# Swaps on a Minibinder for a DUF488 Domain-Containing Protein

The target is a DUF488 domain-containing protein.

Target sequence: MFKIKRVYDTPSKDDGFRVLVDRIWPRGLSKETARIDLWLREIAPSAGLRKWFGHDPAKWPTFKTRYEKELDSKSALIEELLTLEKNYGIVTLVYGARDTEHNNAVVLKEYLETRKKGRSLNNCSSH

Starting binder, the first reference: QLSIQEYFRRLFKLARRIGSEIAEEYFKERQALNDVSEAEAKRRLRAMLKYLEVLYRAKRAAENQ

This is the structural model for those sequences.
């Protein structure tokens, strides 16, 4: 199971394995306080894409599409996250953005869930 | 000379083939390397790759006994 959680929210044992998916470490948090099990910065949106997006909600549909395209070239990192989920049961994708609906972790969670289902279905004519 | 990302890809592939405990060790090492210089990271990754290759070959040899 994949969850998402803002890094500034209190860690819980129910978070399972906690993966930070941002390129930059969250300001004001120590490693002990953040309780990050893995900082997987390579999965984060490119610096150019993040700068272009600038947390602008009007750009969200384009950001989502462009970030999904970046993820298409990162299959090895996707397999790492899927293996973590298999081994630990729960993986929480941790992010720093204030906007809880329009951020990289939302896109990544959806991408991972589609890849889990699509390993048996997306190669079929179910759509 | 391999990049850090290429070392991670090769190590992860081997770790999965060996087993879940080794995959968990890979993820712990992956996290620990966030705190070291690039030169130190490459040195540790090269050592781990050599170790996992030996471990995998030993595992395959034992399965043939």
């Amino acid at each position: 199971m994949f969850k998402i959680k803002r890094v500034y929210d209190t860690p819980s044992k129910d978070d399972g394995f906690r993966v930070l998916v941002d390129r930059i470490w969250p300001r004001g948090l120590s490693k002990e306080t953040a309780r990050i099990d893995l900082w997987l910065r390579e999965i984060a949106p490119s610096a150019g894409l993040r700068k272009w997006f600038g947390h602008d909600p009007a750009k969200w549909p384009t950001f989502k599409t462009r970030y999904e395209k970046e993820l298409d070239s990162k299959s090895a990192l996707i397999e790492e996250l899927l293996t973590l989920e298999k081994n630990y049961g729960i993986v929480t994708l941790v992010y720093g953005a204030r906007d809880t609906e329009h951020n990289n972790a939302v896109v990544l969670k959806e991408y991972l869930e589609t890849r889990k289902k699509g390993r048996s279905l997306n190669n079929c004519s179910s759509h | 000379q391999l990049s850090i990302q290429e070392y991670f890809r090769r190590l992860f592939k081997l770790a999965r083939r060996i087993g879940s405990e080794i995959a968990e060790e890979y993820f712990k090492e992956r996290q620990a390397l966030n705190d070291v210089s690039e030169a130190e990271a490459k040195r540790r990754l090269r050592a781990m790759l050599k170790y996992l290759e030996v471990l995998y070959r030993a595992k395959r040899a034992a399965e043939n006994q």

Every structure and every verdict on binding below was computed; none was measured in a laboratory.

## F27L

Phe27 sat in the binder's second helix, and this design replaced it with leucine. Computationally, the binder carrying F27L bound far less favorably than the reference, which stayed unchanged. In the reference, the aromatic ring of Phe27 lay against the target's Glu80 and Leu84, both on a target helix. The model gave no reliable placement for Leu27, so its contacts could not be read. Leucine is also greasy but smaller and not aromatic, so the likeliest inference is that this spot needed the breadth of the ring.

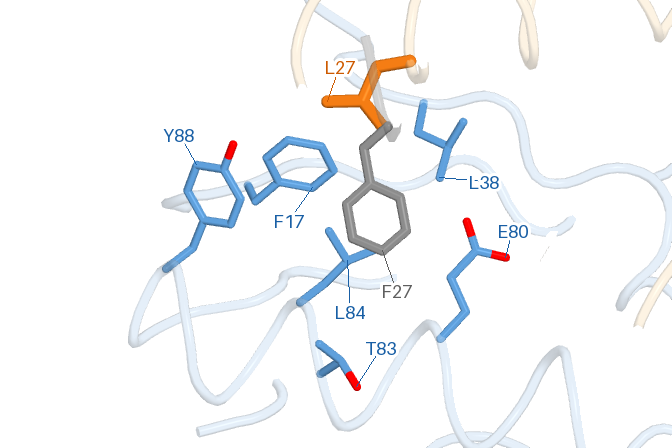
Close-up of F27L, with the old side chain in gray, the new one in orange and the target's Phe17, Leu38, Glu80, Thr83, Leu84 and Tyr88 in blue. Only one of the repeated predictions is pictured each time, with dashes for its possible hydrogen bonds; the discussion ignores those that don't recur across predictions.

## S20T

Ser20 lay earlier on the second helix, and the swap to threonine added a single methyl group. Flag on S20T: a possible no-op for affinity, by prediction. The reference was kept. Serine had only grazed the target's Asn87, and threonine did the same. A small change at the rim of the contact area probably had little to act on.

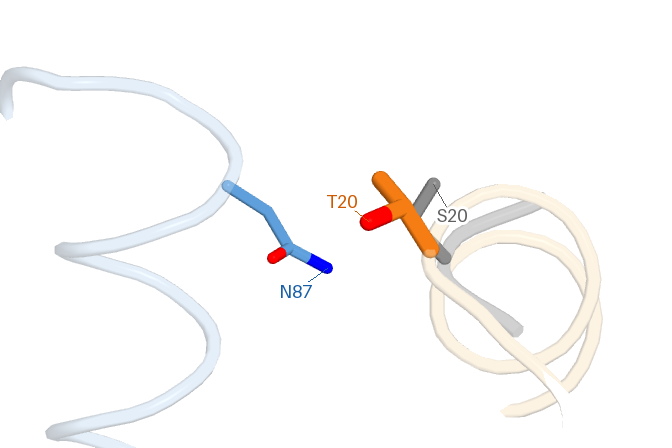
Close-up of S20T beside the target's Asn87.

## S20P and A23I

This design made two swaps in the second helix: Ser20 became proline and Ala23 became isoleucine. With S20P and A23I together, the binder was expected to bind more tightly, and it became the new reference. Pro20 still only grazed the target's Asn87, as serine had. Ala23 had made similarly slight contact with Asn87, whereas Ile23 reached the target's Thr83 and rested against it. Nearby, the binder's Phe27 gained contact with the target's Leu38, while Arg30 lost its contact with Leu40. The larger greasy side chain at 23 plausibly helped by covering more of the target, but the swaps were never separated, so proline's share is unknown.

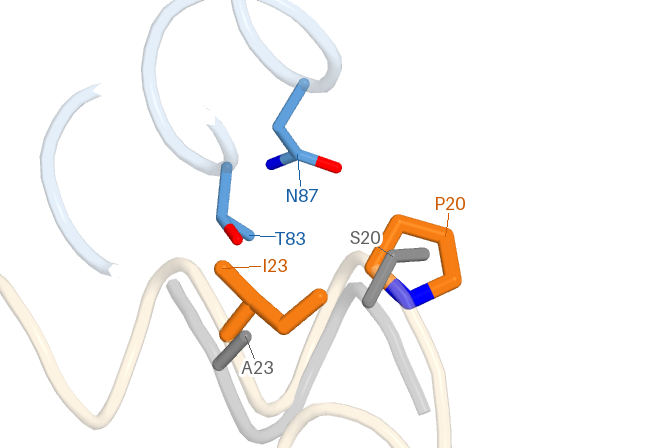
Close-up of S20P and A23I with the target's Thr83 and Asn87.

## F12L

Phe12 belonged to the binder's first helix, where leucine now took its place. Tried F12L; binding to the target rose, per the model, and this design became the reference. Phe12 had lain against the target's Glu79, Glu80 and Thr83, and Leu12 touched the same three residues. The only other recorded change was that the binder's Arg30 no longer packed against Glu80. The contacts therefore do not explain the gain. They show only that a smaller, non-aromatic side chain could cover this patch as well as phenylalanine did.

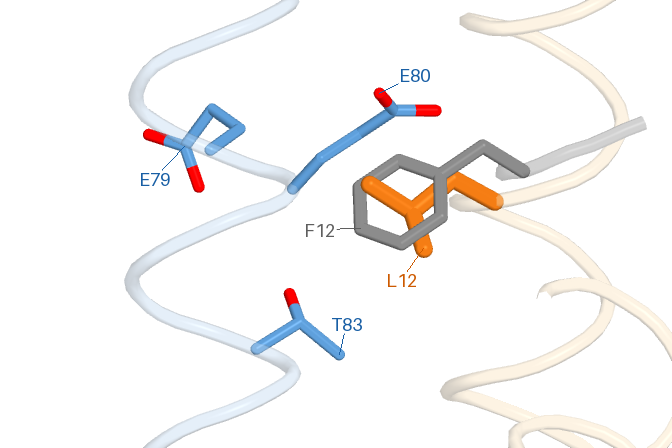
Close-up of F12L with the target's Glu79, Glu80 and Thr83.

## I23L

The isoleucine now at position 23 was exchanged for leucine, a side chain of the same size and greasiness but a different shape. Annotation for the binder: I23L made it bind the target far worse, by prediction, and the reference stood. Leu23 still touched the target's Thr83 and Asn87, just as Ile23 had. What disappeared was the neighboring contact between the binder's Phe27 and the target's Leu38. Position 23 may thus affect how Phe27 settles, though one lost contact is thin evidence for so large a drop.

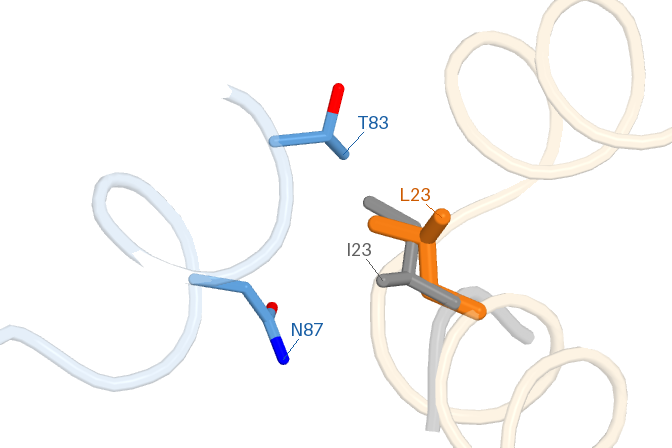
Close-up of I23L with the target's Thr83 and Asn87.

## I23E and Y26Q

Two residues of the second helix changed together: Ile23 to glutamate and Tyr26 to glutamine. Computationally, the binder carrying I23E and Y26Q bound far less favorably than the reference, which was retained. Ile23 had rested on the target's Thr83 and Asn87, while Tyr26 had both packed against Glu80 and hydrogen-bonded to it. Neither new side chain could be placed with confidence. Glutamate put a negative charge close to a target helix that already carries Glu79 and Glu80, which may have been unfavorable. The drop cannot be divided between the two swaps.

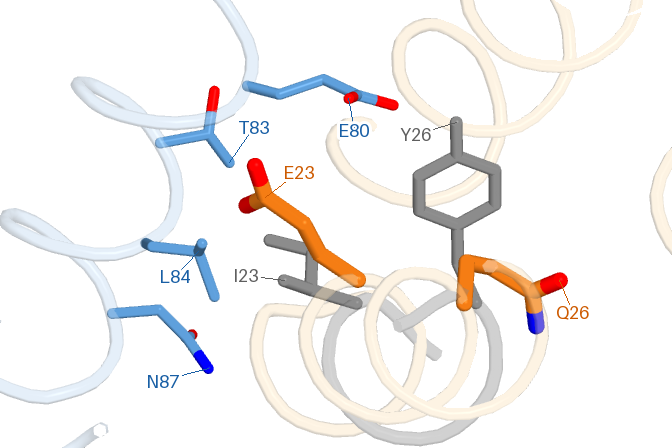
Close-up of I23E and Y26Q, the variant laid onto the earlier design's pose, with the target's Glu80, Thr83, Leu84 and Asn87.

## I23H and F27N

Here Ile23 became histidine and Phe27 became asparagine, again both in the second helix. Flag on I23H with F27N: a possible large loss of affinity, by prediction. The reference did not change. Ile23 had covered Thr83 and Asn87 of the target, and Phe27 had covered Leu38, Glu80 and Leu84. The model could not settle either replacement, so no new contacts can be described. Two polar groups in place of two greasy ones probably suited this surface poorly, but neither can be blamed alone.

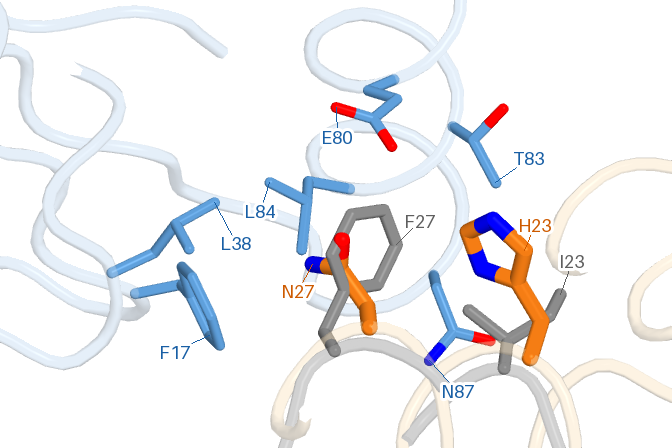
Close-up of I23H and F27N, the variant laid onto the earlier design's pose, with the target's Phe17, Leu38, Glu80, Thr83, Leu84 and Asn87.

## L12T and R16F

Both swaps fell in the first helix: Leu12 to threonine and Arg16 to phenylalanine. With L12T and R16F, the binder was expected to bind far less tightly, so the reference remained. Leu12 had lain on the target's Glu79, Glu80 and Thr83; Thr12 hydrogen-bonded to Glu80 and touched Glu80 and Leu84. Arg16 had formed a salt bridge with Glu79 and packed on Thr83, despite the like charge of the target's Arg119 nearby. Phe16 instead met Leu84, Asn87 and Tyr88. The whole binder shifted, gaining contacts through Gln5 and Phe8 but losing those of Ile23 with Thr83 and Asn87 and of Glu24 with Tyr88. The new aromatic ring may have drawn the binder toward greasier neighbors, though the pair leaves the cause open.

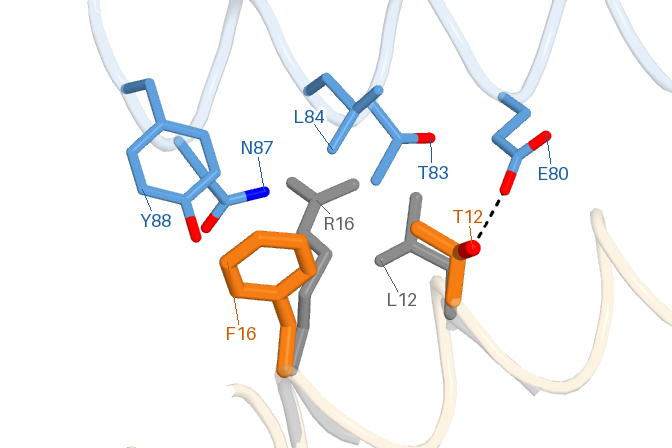
Close-up of L12T and R16F, the old binder laid onto the new pose, with the target's Glu80, Thr83, Leu84, Asn87 and Tyr88.

## R16Q

Arg16 was changed alone, to the uncharged but still polar glutamine. Tried R16Q; binding to the target held steady, per the model, and the reference was kept. The salt bridge from Arg16 to the target's Glu79 gave way to hydrogen bonds from Gln16 to Glu79 and Thr83, and the packing on Thr83 survived. A polar side chain that kept touching both residues seems to have made up for the lost charge.

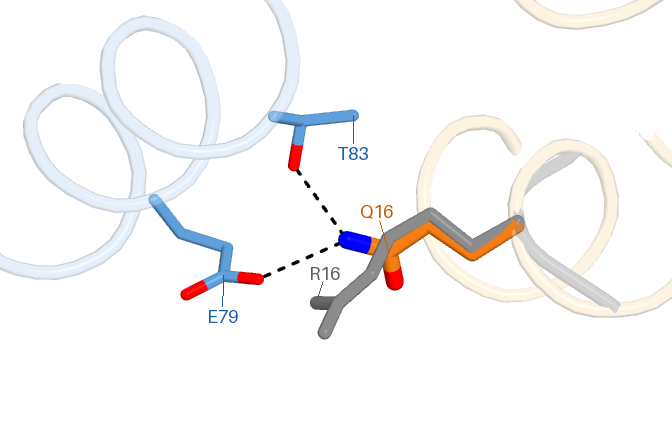
Close-up of R16Q with the target's Glu79 and Thr83.

## Y26F and N34E

Two positions on the second helix changed: Tyr26 to phenylalanine, which removed only a hydroxyl, and Asn34 to glutamate. Annotation for the binder: Y26F with N34E made it bind the target far worse, by prediction, leaving the reference in place. Tyr26 had packed on and hydrogen-bonded to the target's Glu80, but Phe26 held no steady contact. The side chain of Asn34 had hydrogen-bonded to the backbone of Trp39 in a target loop; Glu34 formed a salt bridge with the target's Arg41 instead. The binder's Arg30 also moved its packing from Leu38 to Glu80. Losing two hydrogen bonds plausibly outweighed the new salt bridge, but the swaps cannot be ranked.

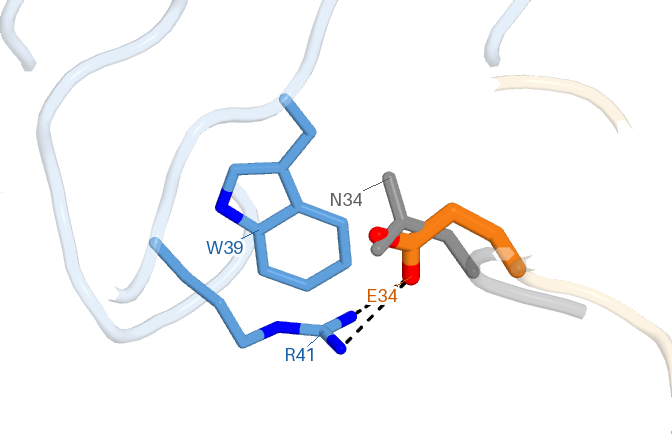
Close-up of N34E with the target's Trp39 and Arg41.

## R16Q and Y26K

The glutamine swap at position 16 returned, now joined by Tyr26 to lysine. Computationally, the binder carrying R16Q and Y26K bound far less favorably than the reference, which carried on. Arg16 had engaged the target's Glu79 and Thr83, and Tyr26 had engaged Glu80. Neither replacement was placed reliably. Because R16Q alone had been predicted neutral on this same reference, suspicion falls on Y26K. Lysine's positive charge might have been expected to suit Glu80, so opposite charge alone evidently did not replace tyrosine.

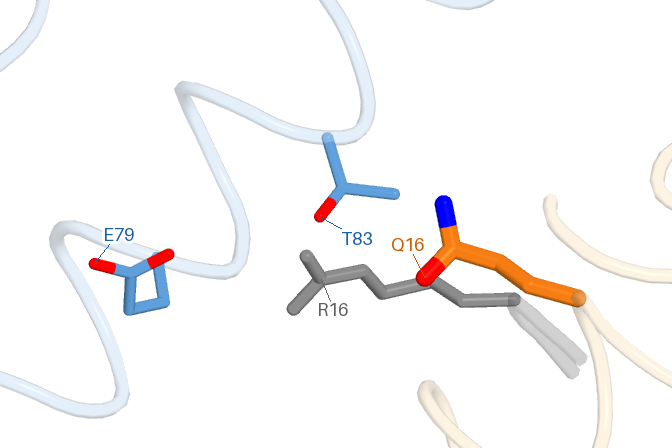
Close-up of R16Q, from the design that also carried Y26K, with the target's Glu79 and Thr83.

## Q5E and D35E

Gln5, near the start of the first helix, became glutamate, and Asp35, in the second, became the one-carbon-longer glutamate. Flag on Q5E with D35E: a possible no-op for affinity, by prediction. The reference was not replaced. Position 5 had no steady contact with the target before or after. At position 35 the salt bridge to the target's Lys31 was preserved, and the binder's Arg30 gained packing on Glu80. Keeping the negative charge opposite Lys31 probably accounts for the small effect.

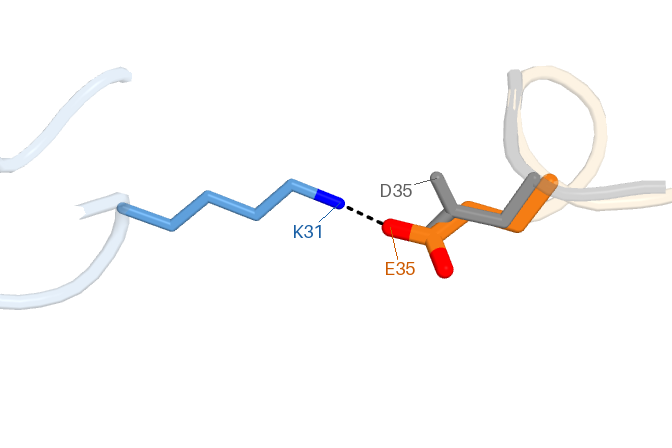
Close-up of D35E, from the design that also carried Q5E, with the target's Lys31.

## D35E

The same swap at position 35 was then made by itself. With D35E, the binder was expected to bind just as tightly, and the reference stayed. Glu35 held the salt bridge to the target's Lys31 that Asp35 had made. The extra length appears to have been tolerated because the charge, the feature that matters to lysine, was unchanged.

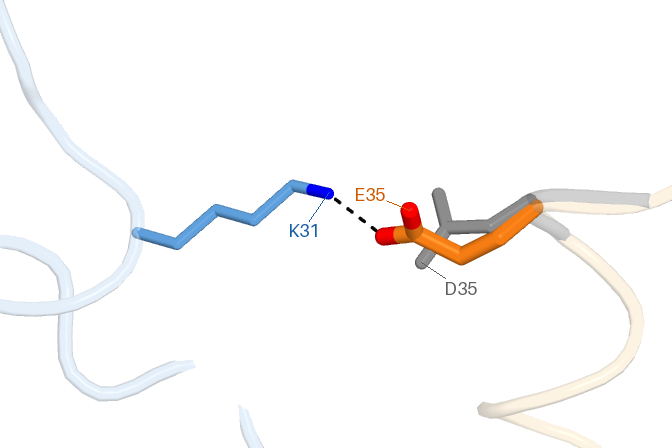
Close-up of D35E, made alone, with the target's Lys31.

## R16Y

Arg16 was now replaced by tyrosine, which is bulky and aromatic. Tried R16Y; binding to the target dropped sharply, per the model, and the reference was retained. Arg16's salt bridge to the target's Glu79 and its packing on Thr83 both vanished. Tyr16 hydrogen-bonded to the target's Lys86 and lay against Cys124, while the binder's Arg30 picked up packing on Glu80. Glutamine had kept its hold on Glu79 and Thr83, so losing those two partners is a reasonable explanation for the drop.

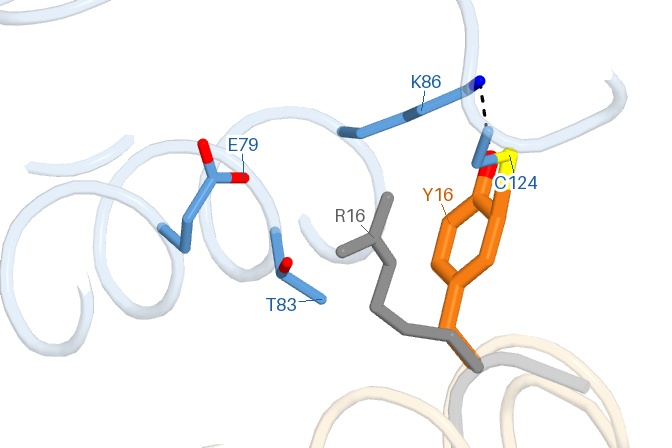
Close-up of R16Y with the target's Glu79, Thr83, Lys86 and Cys124.

## M48F

Met48 was in the binder's third helix, and phenylalanine replaced it. Annotation for the binder: M48F made it bind the target no differently, by prediction, so the reference held. Neither side chain had any steady contact with the target. One greasy residue had been exchanged for another away from the interface, which fits the absence of an effect.

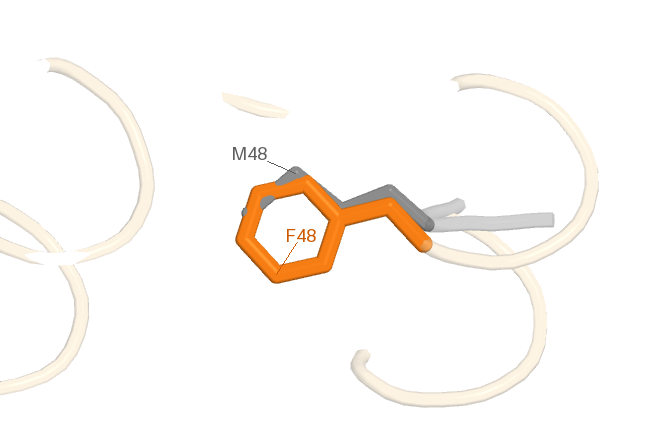
Close-up of M48F, with no target residue close enough to be drawn.

## Q5D and I23Q

This design joined Gln5 to aspartate in the first helix with Ile23 to glutamine in the second. Computationally, the binder carrying Q5D and I23Q bound far less favorably than the reference, which was kept. Position 5 again touched nothing steadily. Gln23 gained a hydrogen bond to the target's Asn87 but lost isoleucine's packing on Thr83 and Asn87. Around it, Arg16 lost Thr83, Glu24 lost Tyr88, and Phe27 exchanged Leu38 for Thr83. The loss of greasy packing at 23 is the likelier cause, although Q5D was not tested alone.

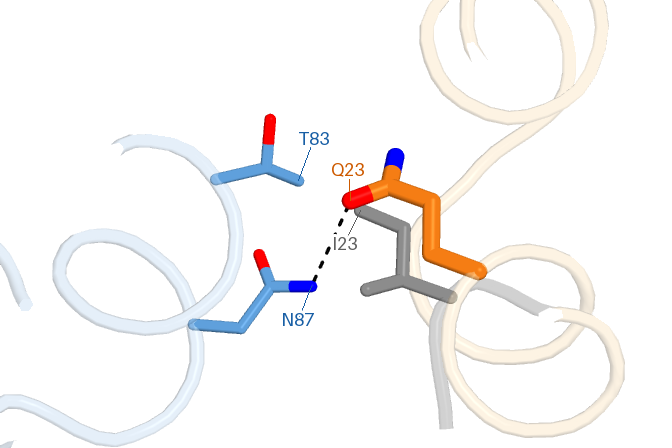
Close-up of I23Q, from the design that also carried Q5D, with the target's Thr83 and Asn87.

## L12I

Leu12, in the first helix, was swapped for isoleucine, its equal in size. Flag on L12I: a possible no-op for affinity, by prediction, with no change of reference. Ile12 kept the target's Glu80 and Thr83 but let go of Glu79. Elsewhere, the binder's Phe8 gained Leu77 and Glu80, and Arg9 gained a hydrogen bond to Ser75, while Glu24 lost Tyr88 and Arg30 lost Leu38. These gains and losses may roughly have cancelled.

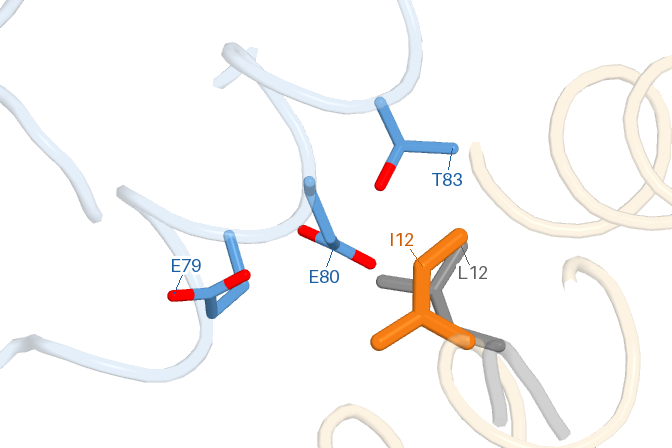
Close-up of L12I with the target's Glu79, Glu80 and Thr83.

## Q31I

Gln31, in the second helix, gave way to isoleucine, which is greasy and cannot hydrogen-bond through its side chain. With Q31I, the binder was expected to bind far less tightly, and the reference stood. Gln31 had packed on the target's Leu38, and its side chain had hydrogen-bonded to the backbone of Trp39. Ile31 had no dependable position in the model. The missing hydrogen bond is the most plausible reason for the drop.

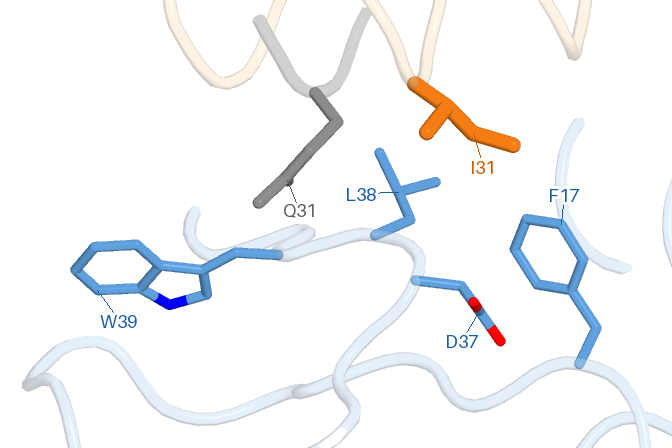
Close-up of Q31I with the target's Phe17, Asp37, Leu38 and Trp39.

## E24K and F27V

Two second-helix residues changed at once: Glu24 to lysine, reversing its charge, and Phe27 to the much smaller valine. Tried E24K with F27V; binding to the target fell steeply, per the model, and the reference was not displaced. Glu24 had packed on the target's Tyr88, which Lys24 scarcely reached. Phe27 had covered Leu38, Glu80 and Leu84, whereas Val27 touched only Phe17. Ile23 also lost Thr83, and Asp35 lost its salt bridge to Lys31, while Arg30 gained packing on Glu80. Valine probably left much of the aromatic ring's surface uncovered, but E24K may have contributed.

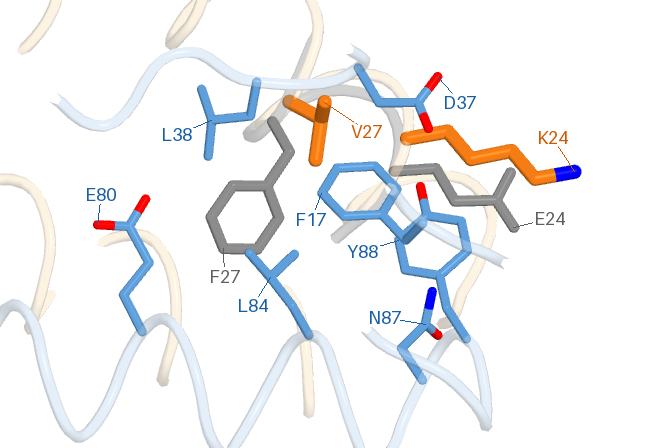
Close-up of E24K and F27V with the target's Phe17, Asp37, Leu38, Glu80, Leu84, Asn87 and Tyr88.

## The overall best design

The best design carried F12L, S20P and A23I. It was predicted to bind far better than the starting binder, through an interface modelled with confidence.

Final binder sequence: QLSIQEYFRRLLKLARRIGPEIIEEYFKERQALNDVSEAEAKRRLRAMLKYLEVLYRAKRAAENQ

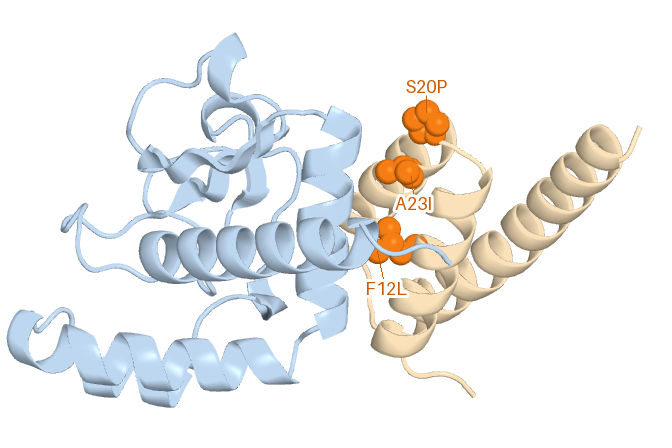
The whole final complex, with the target in pale blue, the binder in pale orange and the side chains that differ from the start as orange spheres.

## What this target wants from a binder

The predictions favor a second helix that lays greasy and aromatic side chains along the target's helix from Glu79 to Tyr88, while its polar side chains grip the neighboring loop.

Position 27 favored phenylalanine: leucine alone was predicted to be far worse, and valine and asparagine fared badly in pairs. Position 23 favored isoleucine. Even leucine was poorly tolerated, and glutamate, histidine and glutamine all appeared in much weaker designs, though each had a partner swap. Position 26 favored tyrosine, which both packs on and hydrogen-bonds to Glu80. The case against lysine there is fairly strong, while those against phenylalanine and glutamine remain tied to other changes.

At position 31, glutamine's side chain suited the backbone of Trp39, and a purely greasy replacement was best avoided. Asn34 made a similar bond, but its importance was never isolated. Position 35 needed a negative charge facing Lys31, and aspartate and glutamate served equally.

On the first helix, position 12 favored a mid-sized greasy residue, with leucine or isoleucine predicted to be better than phenylalanine. Position 16 accepted arginine or glutamine, both of which hold Glu79 and Thr83; tyrosine was best avoided, and phenylalanine is doubtful. Position 20 was indifferent to threonine, and proline's own effect is unknown. Positions 5 and 48 lacked steady contact, and the swaps there offered no predicted gain.